# Mutating a minibinder against a Weaselvirus HD/PDEase protein

A single tryptophan, the only one in the target sequence, marked the binding site on the HD/PDEase domain-containing protein from Weaselvirus. The site was mostly helical, and a 74-residue minibinder met it with strands and loops. Every structure and outcome described here was computed, and none was tested in the laboratory.

Target sequence: MFNTFTKCLELAVLAHKGQIDKIGIDYINHPIAVASKTMERTNKEEVHIAAILHDVVEDTVFSIEVLRQLGVPEYSLEIIKLLTKTKGEPNIEYYRRIREHEDAKLVKIADIEHNTSKWRIDLLDDPELKERLLGKYSYAMKALNFEVE

Starting binder: MSIREKLKRGGEIFPLFNGYYVVPLPNNSPVLVEVIKDEDGNLSAEVEPILNSDVTEEEKEEIAEIVIEFVKSR

This is the structural model for those sequences.
């Protein structure tokens, strides 16, 4: 059963250990959900790997170079790089490069779908945070489908 | 606290590729579950902890039952 995805699942579990999401559950649930949703839409293992690892560079001490040294495939790293927003990068440029990459777009759509799940949104106690997150994800979904201003 | 109660507090069962599922456990590493269907259509499950998740054999049996119930309900 040890294939490259399973090794990358173990890596994601290690990298996110101890992290808690905005609704108070273990953060690792999010990458797992995104990978599961991505598997519904593509059979490409390297895209599944990008999905399970998509927040590792953004949210942990692991870098692209460390992931490469641990055996993460180059195509998976390409997608992870595209999904990792850099400080100060305008949202329009971030979403444009994702929209133009079909496999990165699949992962980002799954990411947004999980973050906007009704049961997760309903658990947010702060109405101002809830409004900001819903607005953010509404803009993101538009930008993934259309050129926006 | 039972596995069922732990799953109500922050877990769900995530389908992966064919026959495999991930079950996150609150405050513990997740487990990987393979569901196997025999020639008669009977389901069984093998539970494999990820990164030495601290689950007992009794807990593995509970997880297997829960995942099989989940698969049958879909």
């Amino acid at each position: 059963m040890f294939n490259t995805f399973t090794k990358c699942l173990e890596l994601a579990v290690l990298a996110h250990k101890g992290q808690i999401d905005k609704i108070g559950i273990d953060y690792i649930n999010h990458p797992i959900a995104v990978a599961s949703k991505t598997m519904e839409r593509t059979n490409k293992e390297e895209v599944h790997i990008a999905a399970i690892l998509h927040d590792v560079v953004e949210d942990t001490v692991f870098s692209i170079e460390v992931l490469r040294q641990l055996g993460v495939p180059e195509y998976s790293l390409e997608i992870i790089k595209l999904l990792t927003k850099t400080k100060g990068e305008p949202n329009i440029e971030y979403y444009r490069r994702i929209r133009e990459h079909e496999d990165a777009k699949l992962v980002k759509i799954a990411d947004i779908e999980h973050n906007t799940s009704k049961w997760r949104i309903d658990l947010l106690d702060d109405p101002e945070l809830k409004e900001r997150l819903l607005g953010k994800y509404s803009y993101a979904m538009k930008a993934l489908n259309f050129e926006v201003e | 606290m039972s596995i069922r109660e732990k799953l109500k507090r922050g877990g769900e069962i995530f389908p992966l590729f064919n026959g495999y599922y991930v079950v996150p456990l609150p405050n513990n590493s997740p487990v990987l579950v393979e569901v196997i269907k025999d020639e008669d259509g009977n389901l069984s499950a093998e539970v494999e902890p990820i990164l030495n998740s601290d689950v007992t054999e009794e807990e593995k049996e509970e997880i297997a039952e829960i995942v099989i119930e989940f698969v049958k309900s879909r």

Each round made one mutation in the parent, the best binder found up to that point.

## Round 1: F17M

Binder F17, on the first strand, lay against target F5 and M39. Replacing it with methionine gave a variant of higher predicted affinity than the parent.

M17 kept target M39 and exchanged F5 for H48, while binder L16 gained contact with target S36. A nonpolar chain probably fitted here more easily than a rigid aromatic ring. F17M was carried forward.

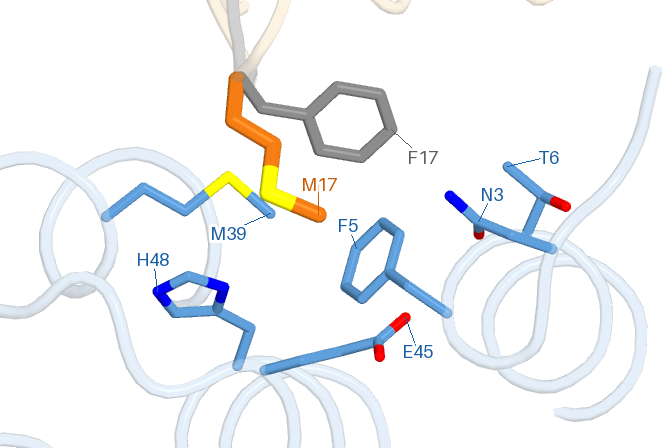
F17M near target F5, M39 and H48, with the old side chain in gray, the new one in orange and target residues in blue. The close-ups each come from a single predicted structure, whose polar contacts are dashed; some don't hold up in repeat predictions, and the text doesn't count them.

## Round 2: I50K

Binder I50, in a loop, rested on target L9, E10 and V13. Changing it to lysine was expected to weaken binding greatly.

K50 only grazed target E10, and neighboring binder L51 slipped from target V13 and L14 onto L9. Although lysine could in principle pair with glutamate, its charge apparently suited this largely nonpolar patch poorly. The parent was kept.

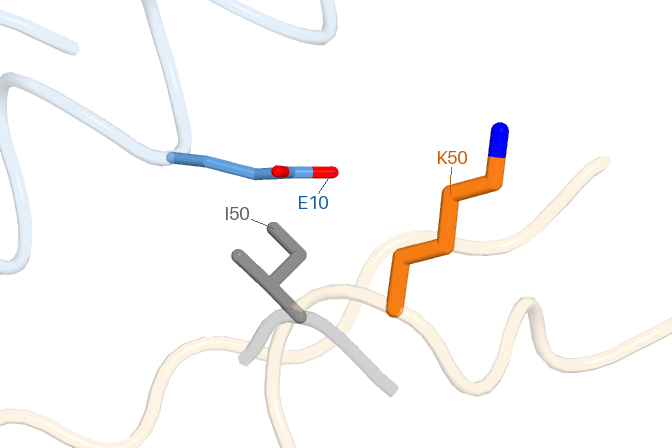
I50K beside target E10, with the old binder superimposed on the new pose.

## Round 3: V22I

Binder V22, on the second strand, touched target I32. With isoleucine in its place, the prediction came out worse than for the parent.

I22 reached target L9 as well as I32, while binder I50 lost target V13. The extra methyl group may have crowded the interface, so a new contact brought no benefit. The mutation was dropped.

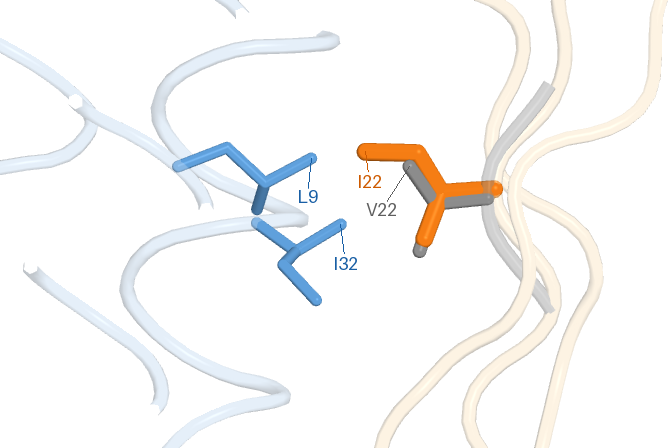
V22I with target L9 and I32.

## Round 4: F14V

Binder F14, on the first strand, covered target I32 and A33. The valine variant was predicted to bind far more weakly than the parent.

V14 retained only target I32, and binder P24 lost target N29. Alanine's small side chain leaves room for a broad partner, and valine was probably too short to fill the space over A33. F14 stayed.

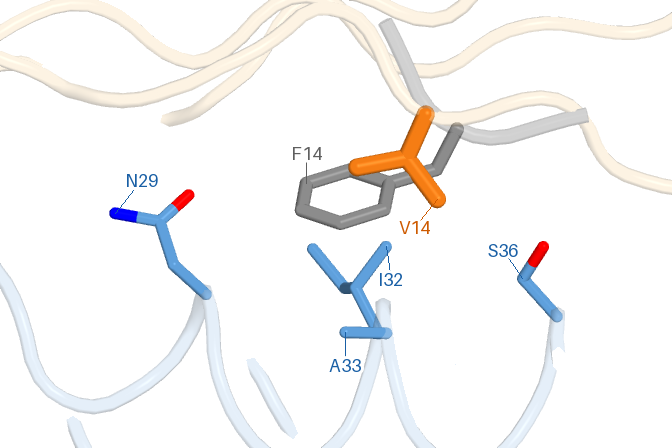
F14V with target N29, I32, A33 and S36.

## Round 5: V22A

Binder V22, still in contact with target I32, was next shortened to alanine. Modelled affinity was neither raised nor lowered.

A22 still touched target I32, and binder L32 gained target L9. Binder I50 lost target V13, just as with V22I, so that loss alone could not explain round 3. Position 22 seemed to tolerate shrinking better than growth. The parent was unchanged.

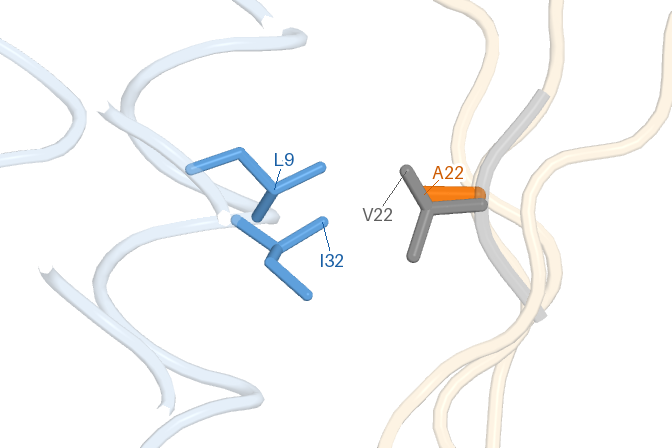
V22A with target L9 and I32.

## Round 6: L16Q

Binder L16, on the first strand, nestled among target F5, S36 and M39. The glutamine variant had much lower predicted affinity than the parent.

The complex could not be modelled with confidence, leaving no reliable contacts to inspect. Glutamine is close to leucine in size, which suggested that a polar amide was unwelcome beside the target's phenylalanine and methionine. L16 was retained.

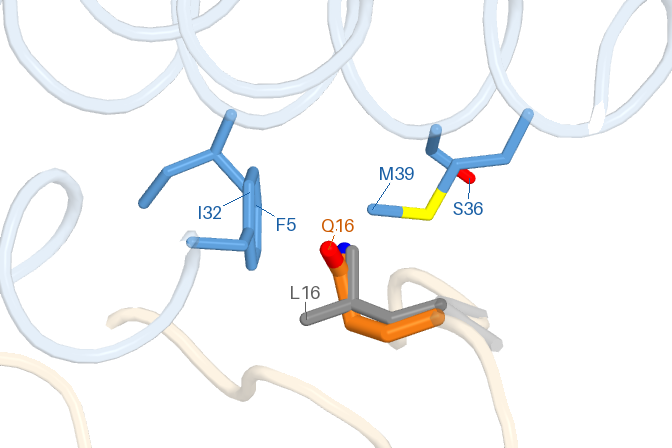
L16Q with target F5, I32, S36 and M39.

## Round 7: L25I

Binder L25, on the second strand, only brushed target D26. Exchanging it for isoleucine was expected to leave binding as it was.

I25 was just as loosely associated with target D26. Moving a branch point presumably mattered little so far out on the rim, and the mutation was not adopted.

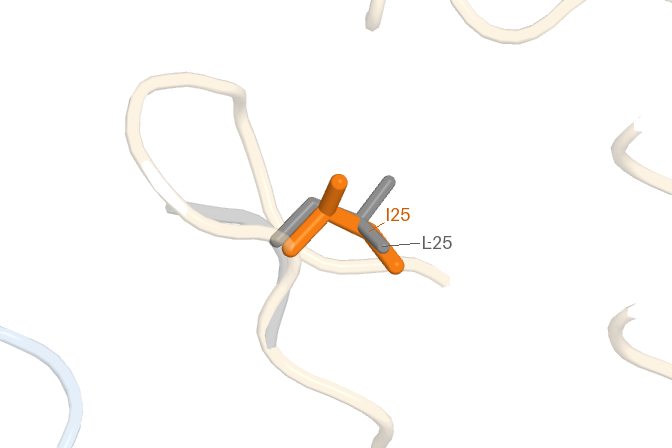
L25I, with no target residue near enough to be drawn.

## Round 8: L51Y

Loop residue L51 of the binder spanned target E10, V13 and L14. Tyrosine at this position fared worse than the parent in the calculation.

Y51 touched only target L14. Its long, flat ring probably could not settle near E10 and V13 as a smaller side chain could. The parent stood.

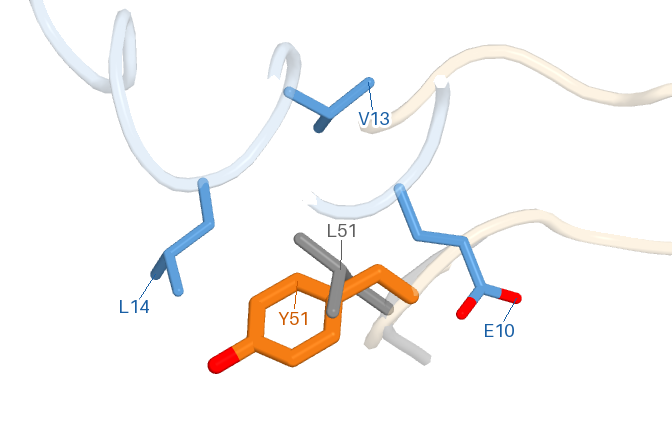
L51Y with target E10, V13 and L14.

## Round 9: I50V

Binder I50, lying on target L9, E10 and V13, was trimmed to valine. This binder was predicted to bind about as strongly as the parent.

V50 preserved those contacts, and binder P30 picked up target I28. Together with I50K, this suggested that branched, nonpolar character mattered more than exact length. I50 remained in place.

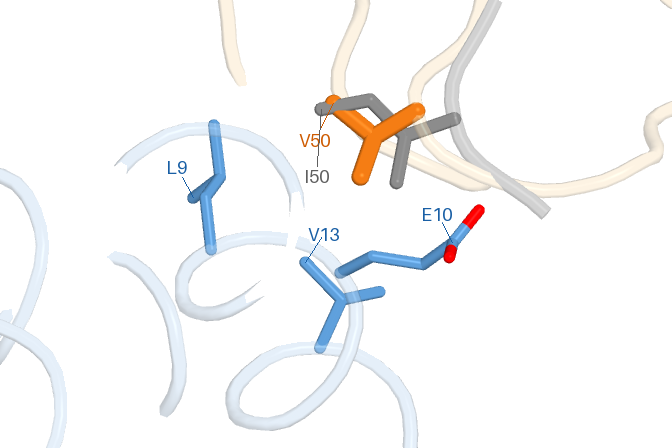
I50V with target L9, E10 and V13.

## Round 10: L16G

Binder L16, the partner of target F5, S36 and M39, was replaced by glycine. Computed affinity fell sharply relative to the parent.

Once again, no trustworthy arrangement of the complex emerged. Glycine removes the side chain and can also loosen a strand. Both substitutions at this position pointed to a need for nonpolar bulk, and leucine was kept.

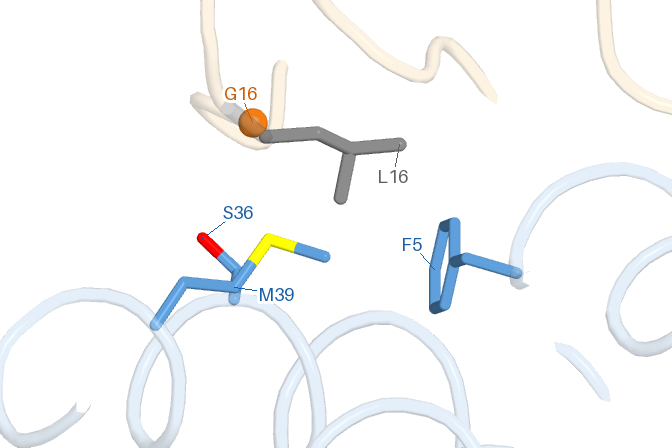
L16G with target F5, S36 and M39.

## Round 11: M17I

Binder M17 lay against target M39 and H48. The isoleucine variant had predicted affinity similar to the parent's.

I17 held target M39 and touched F2 instead of H48. Methionine's flexibility and sulfur thus seemed dispensable, and avoiding the aromatic ring may have been what mattered in round 1. M17 stayed.

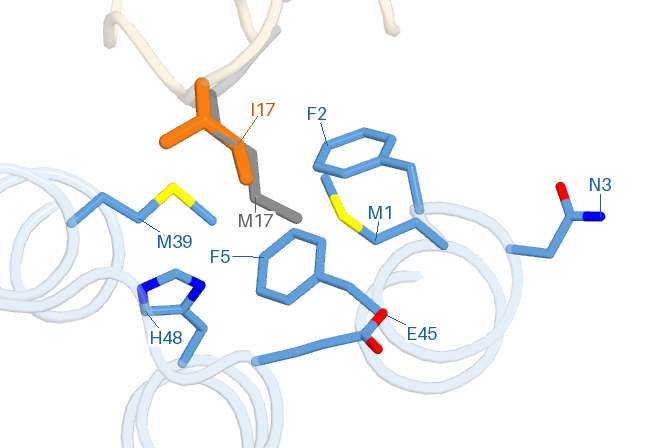
M17I with target F2, F5, M39 and H48.

## Round 12: P24A

Binder P24, on the second strand, pressed against target N29. Substituting alanine was expected to improve binding.

A24 scarcely reached target N29, so the contacts did not explain the gain. Proline restricts the backbone and lacks an amide hydrogen, and removing it may have let the strand relax. P24A joined F17M in the new parent.

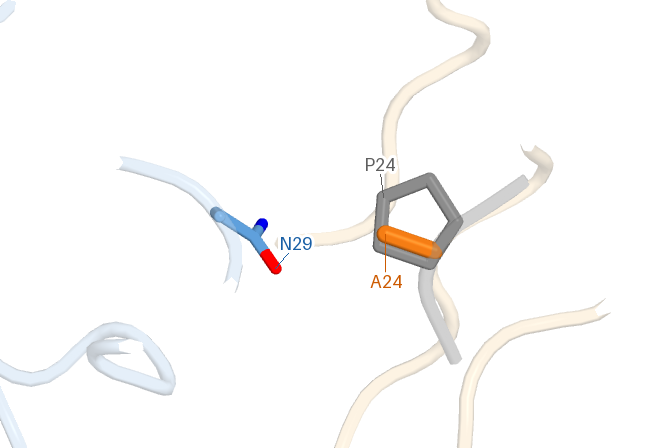
P24A beside target N29.

## Round 13: E12M

Binder E12, on the first strand, made only glancing contact with the target's tryptophan, W119. The prediction for methionine here was worse than for the parent.

M12 found no stable partner on the target. Backbone hydrogen bonds from binder G10 to target N29 and from binder N27 to target D26 also disappeared. Rather than engaging the tryptophan, the mutation may have shifted this edge of the interface. It was discarded.

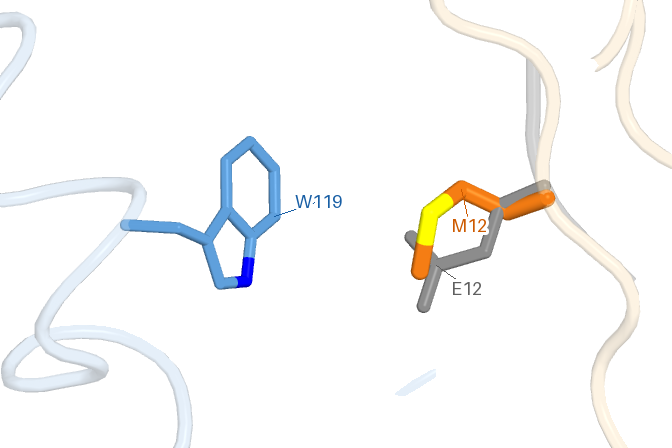
E12M near target W119.

## Round 14: P30V

Binder P30, on the third strand, sat against target V13, I28 and I32. The valine variant was predicted to bind more strongly than the parent.

V30 kept target V13 and I32 but not I28. Binder N28 gained target K17, while binder I50 lost target L9. Valine favors strands and probably offered a better backbone fit while still covering the nonpolar surface. P30V was carried forward.

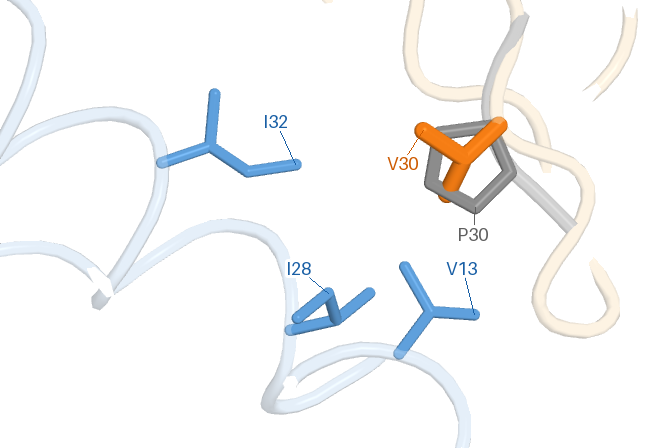
P30V with target V13, I28 and I32.

## Round 15: L51N

Binder L51, resting on target E10, V13 and L14, was changed to asparagine. Predicted affinity stayed close to the parent's.

N51 gave up target V13 and L14 but lay against E10 and formed a hydrogen bond to its backbone. Binder I50 regained target L9. These gains may have offset the lost packing, a trade that tyrosine had not made. The parent was retained.

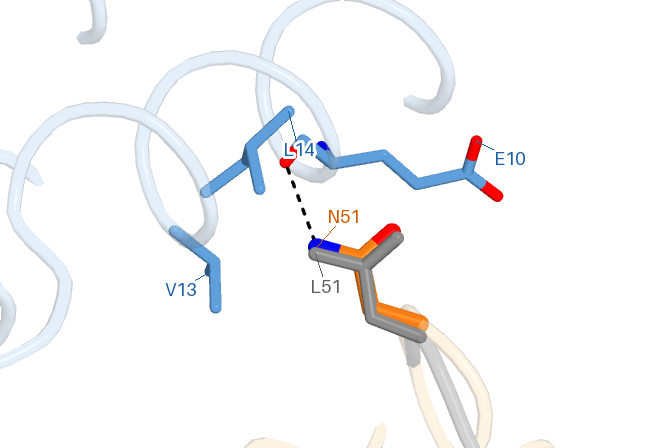
L51N with target E10, V13 and L14.

## Round 16: M17I

In the current parent, binder M17 touched target F2, M39 and N43. When isoleucine was tried again, modelled affinity was about the same as the parent's.

I17 kept target F2 and M39 without N43. As in round 11, either aliphatic side chain appeared adequate, and M17 stayed.

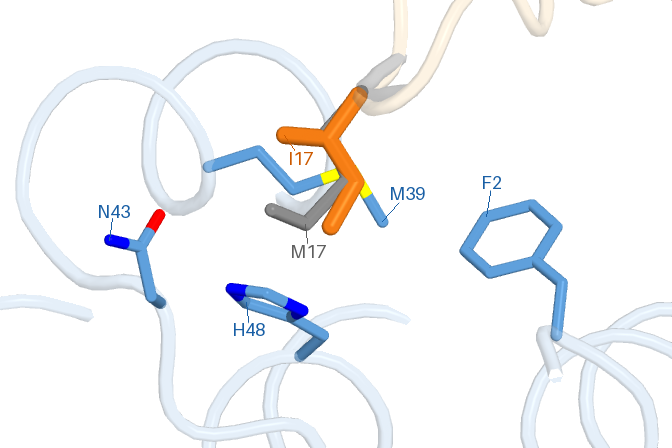
M17I with target F2, M39, N43 and H48.

## The resulting binder and what the predictions favored

The best design carried F17M, P24A and P30V. It was predicted to bind far better than the starting binder, with a confidently modelled interface.

Final binder: MSIREKLKRGGEIFPLMNGYYVVALPNNSVVLVEVIKDEDGNLSAEVEPILNSDVTEEEKEEIAEIVIEFVKSR

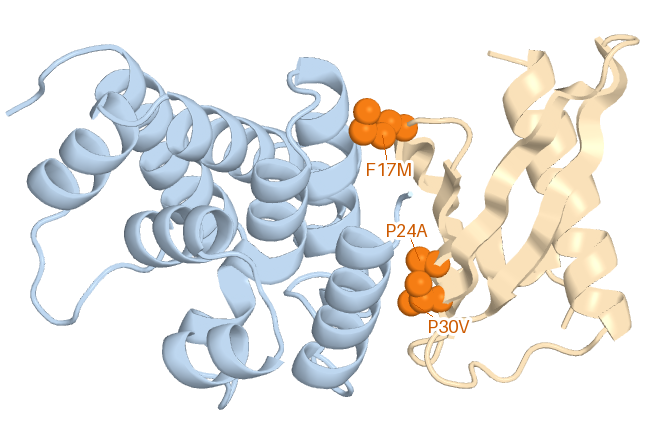
The final complex, with the target in pale blue, the binder in pale orange and the mutated side chains as orange spheres.

The predictions favored nonpolar anchors on the binder's first strand: a broad ring at position 14 over target I32 and A33, and leucine at 16 against target S36 and M39. Binder position 17, also beside target M39, suited methionine or isoleucine better than phenylalanine. Facing target V13 and I32, valine was preferred to proline at binder position 30, and alanine likewise outdid proline at 24. Binder position 22 needed a side chain no larger than valine.

In the binder's loop, position 50 favored a branched nonpolar residue near target E10, while 51 accepted leucine or a hydrogen-bonding asparagine. Backbone hydrogen bonds to target D26, N29 and S36 completed the modelled interface. The changes to avoid were shrinking binder F14, making L16 polar or removing its side chain, placing lysine at 50, adding bulk at 22 or 51, and putting methionine at 12 beside the target's tryptophan.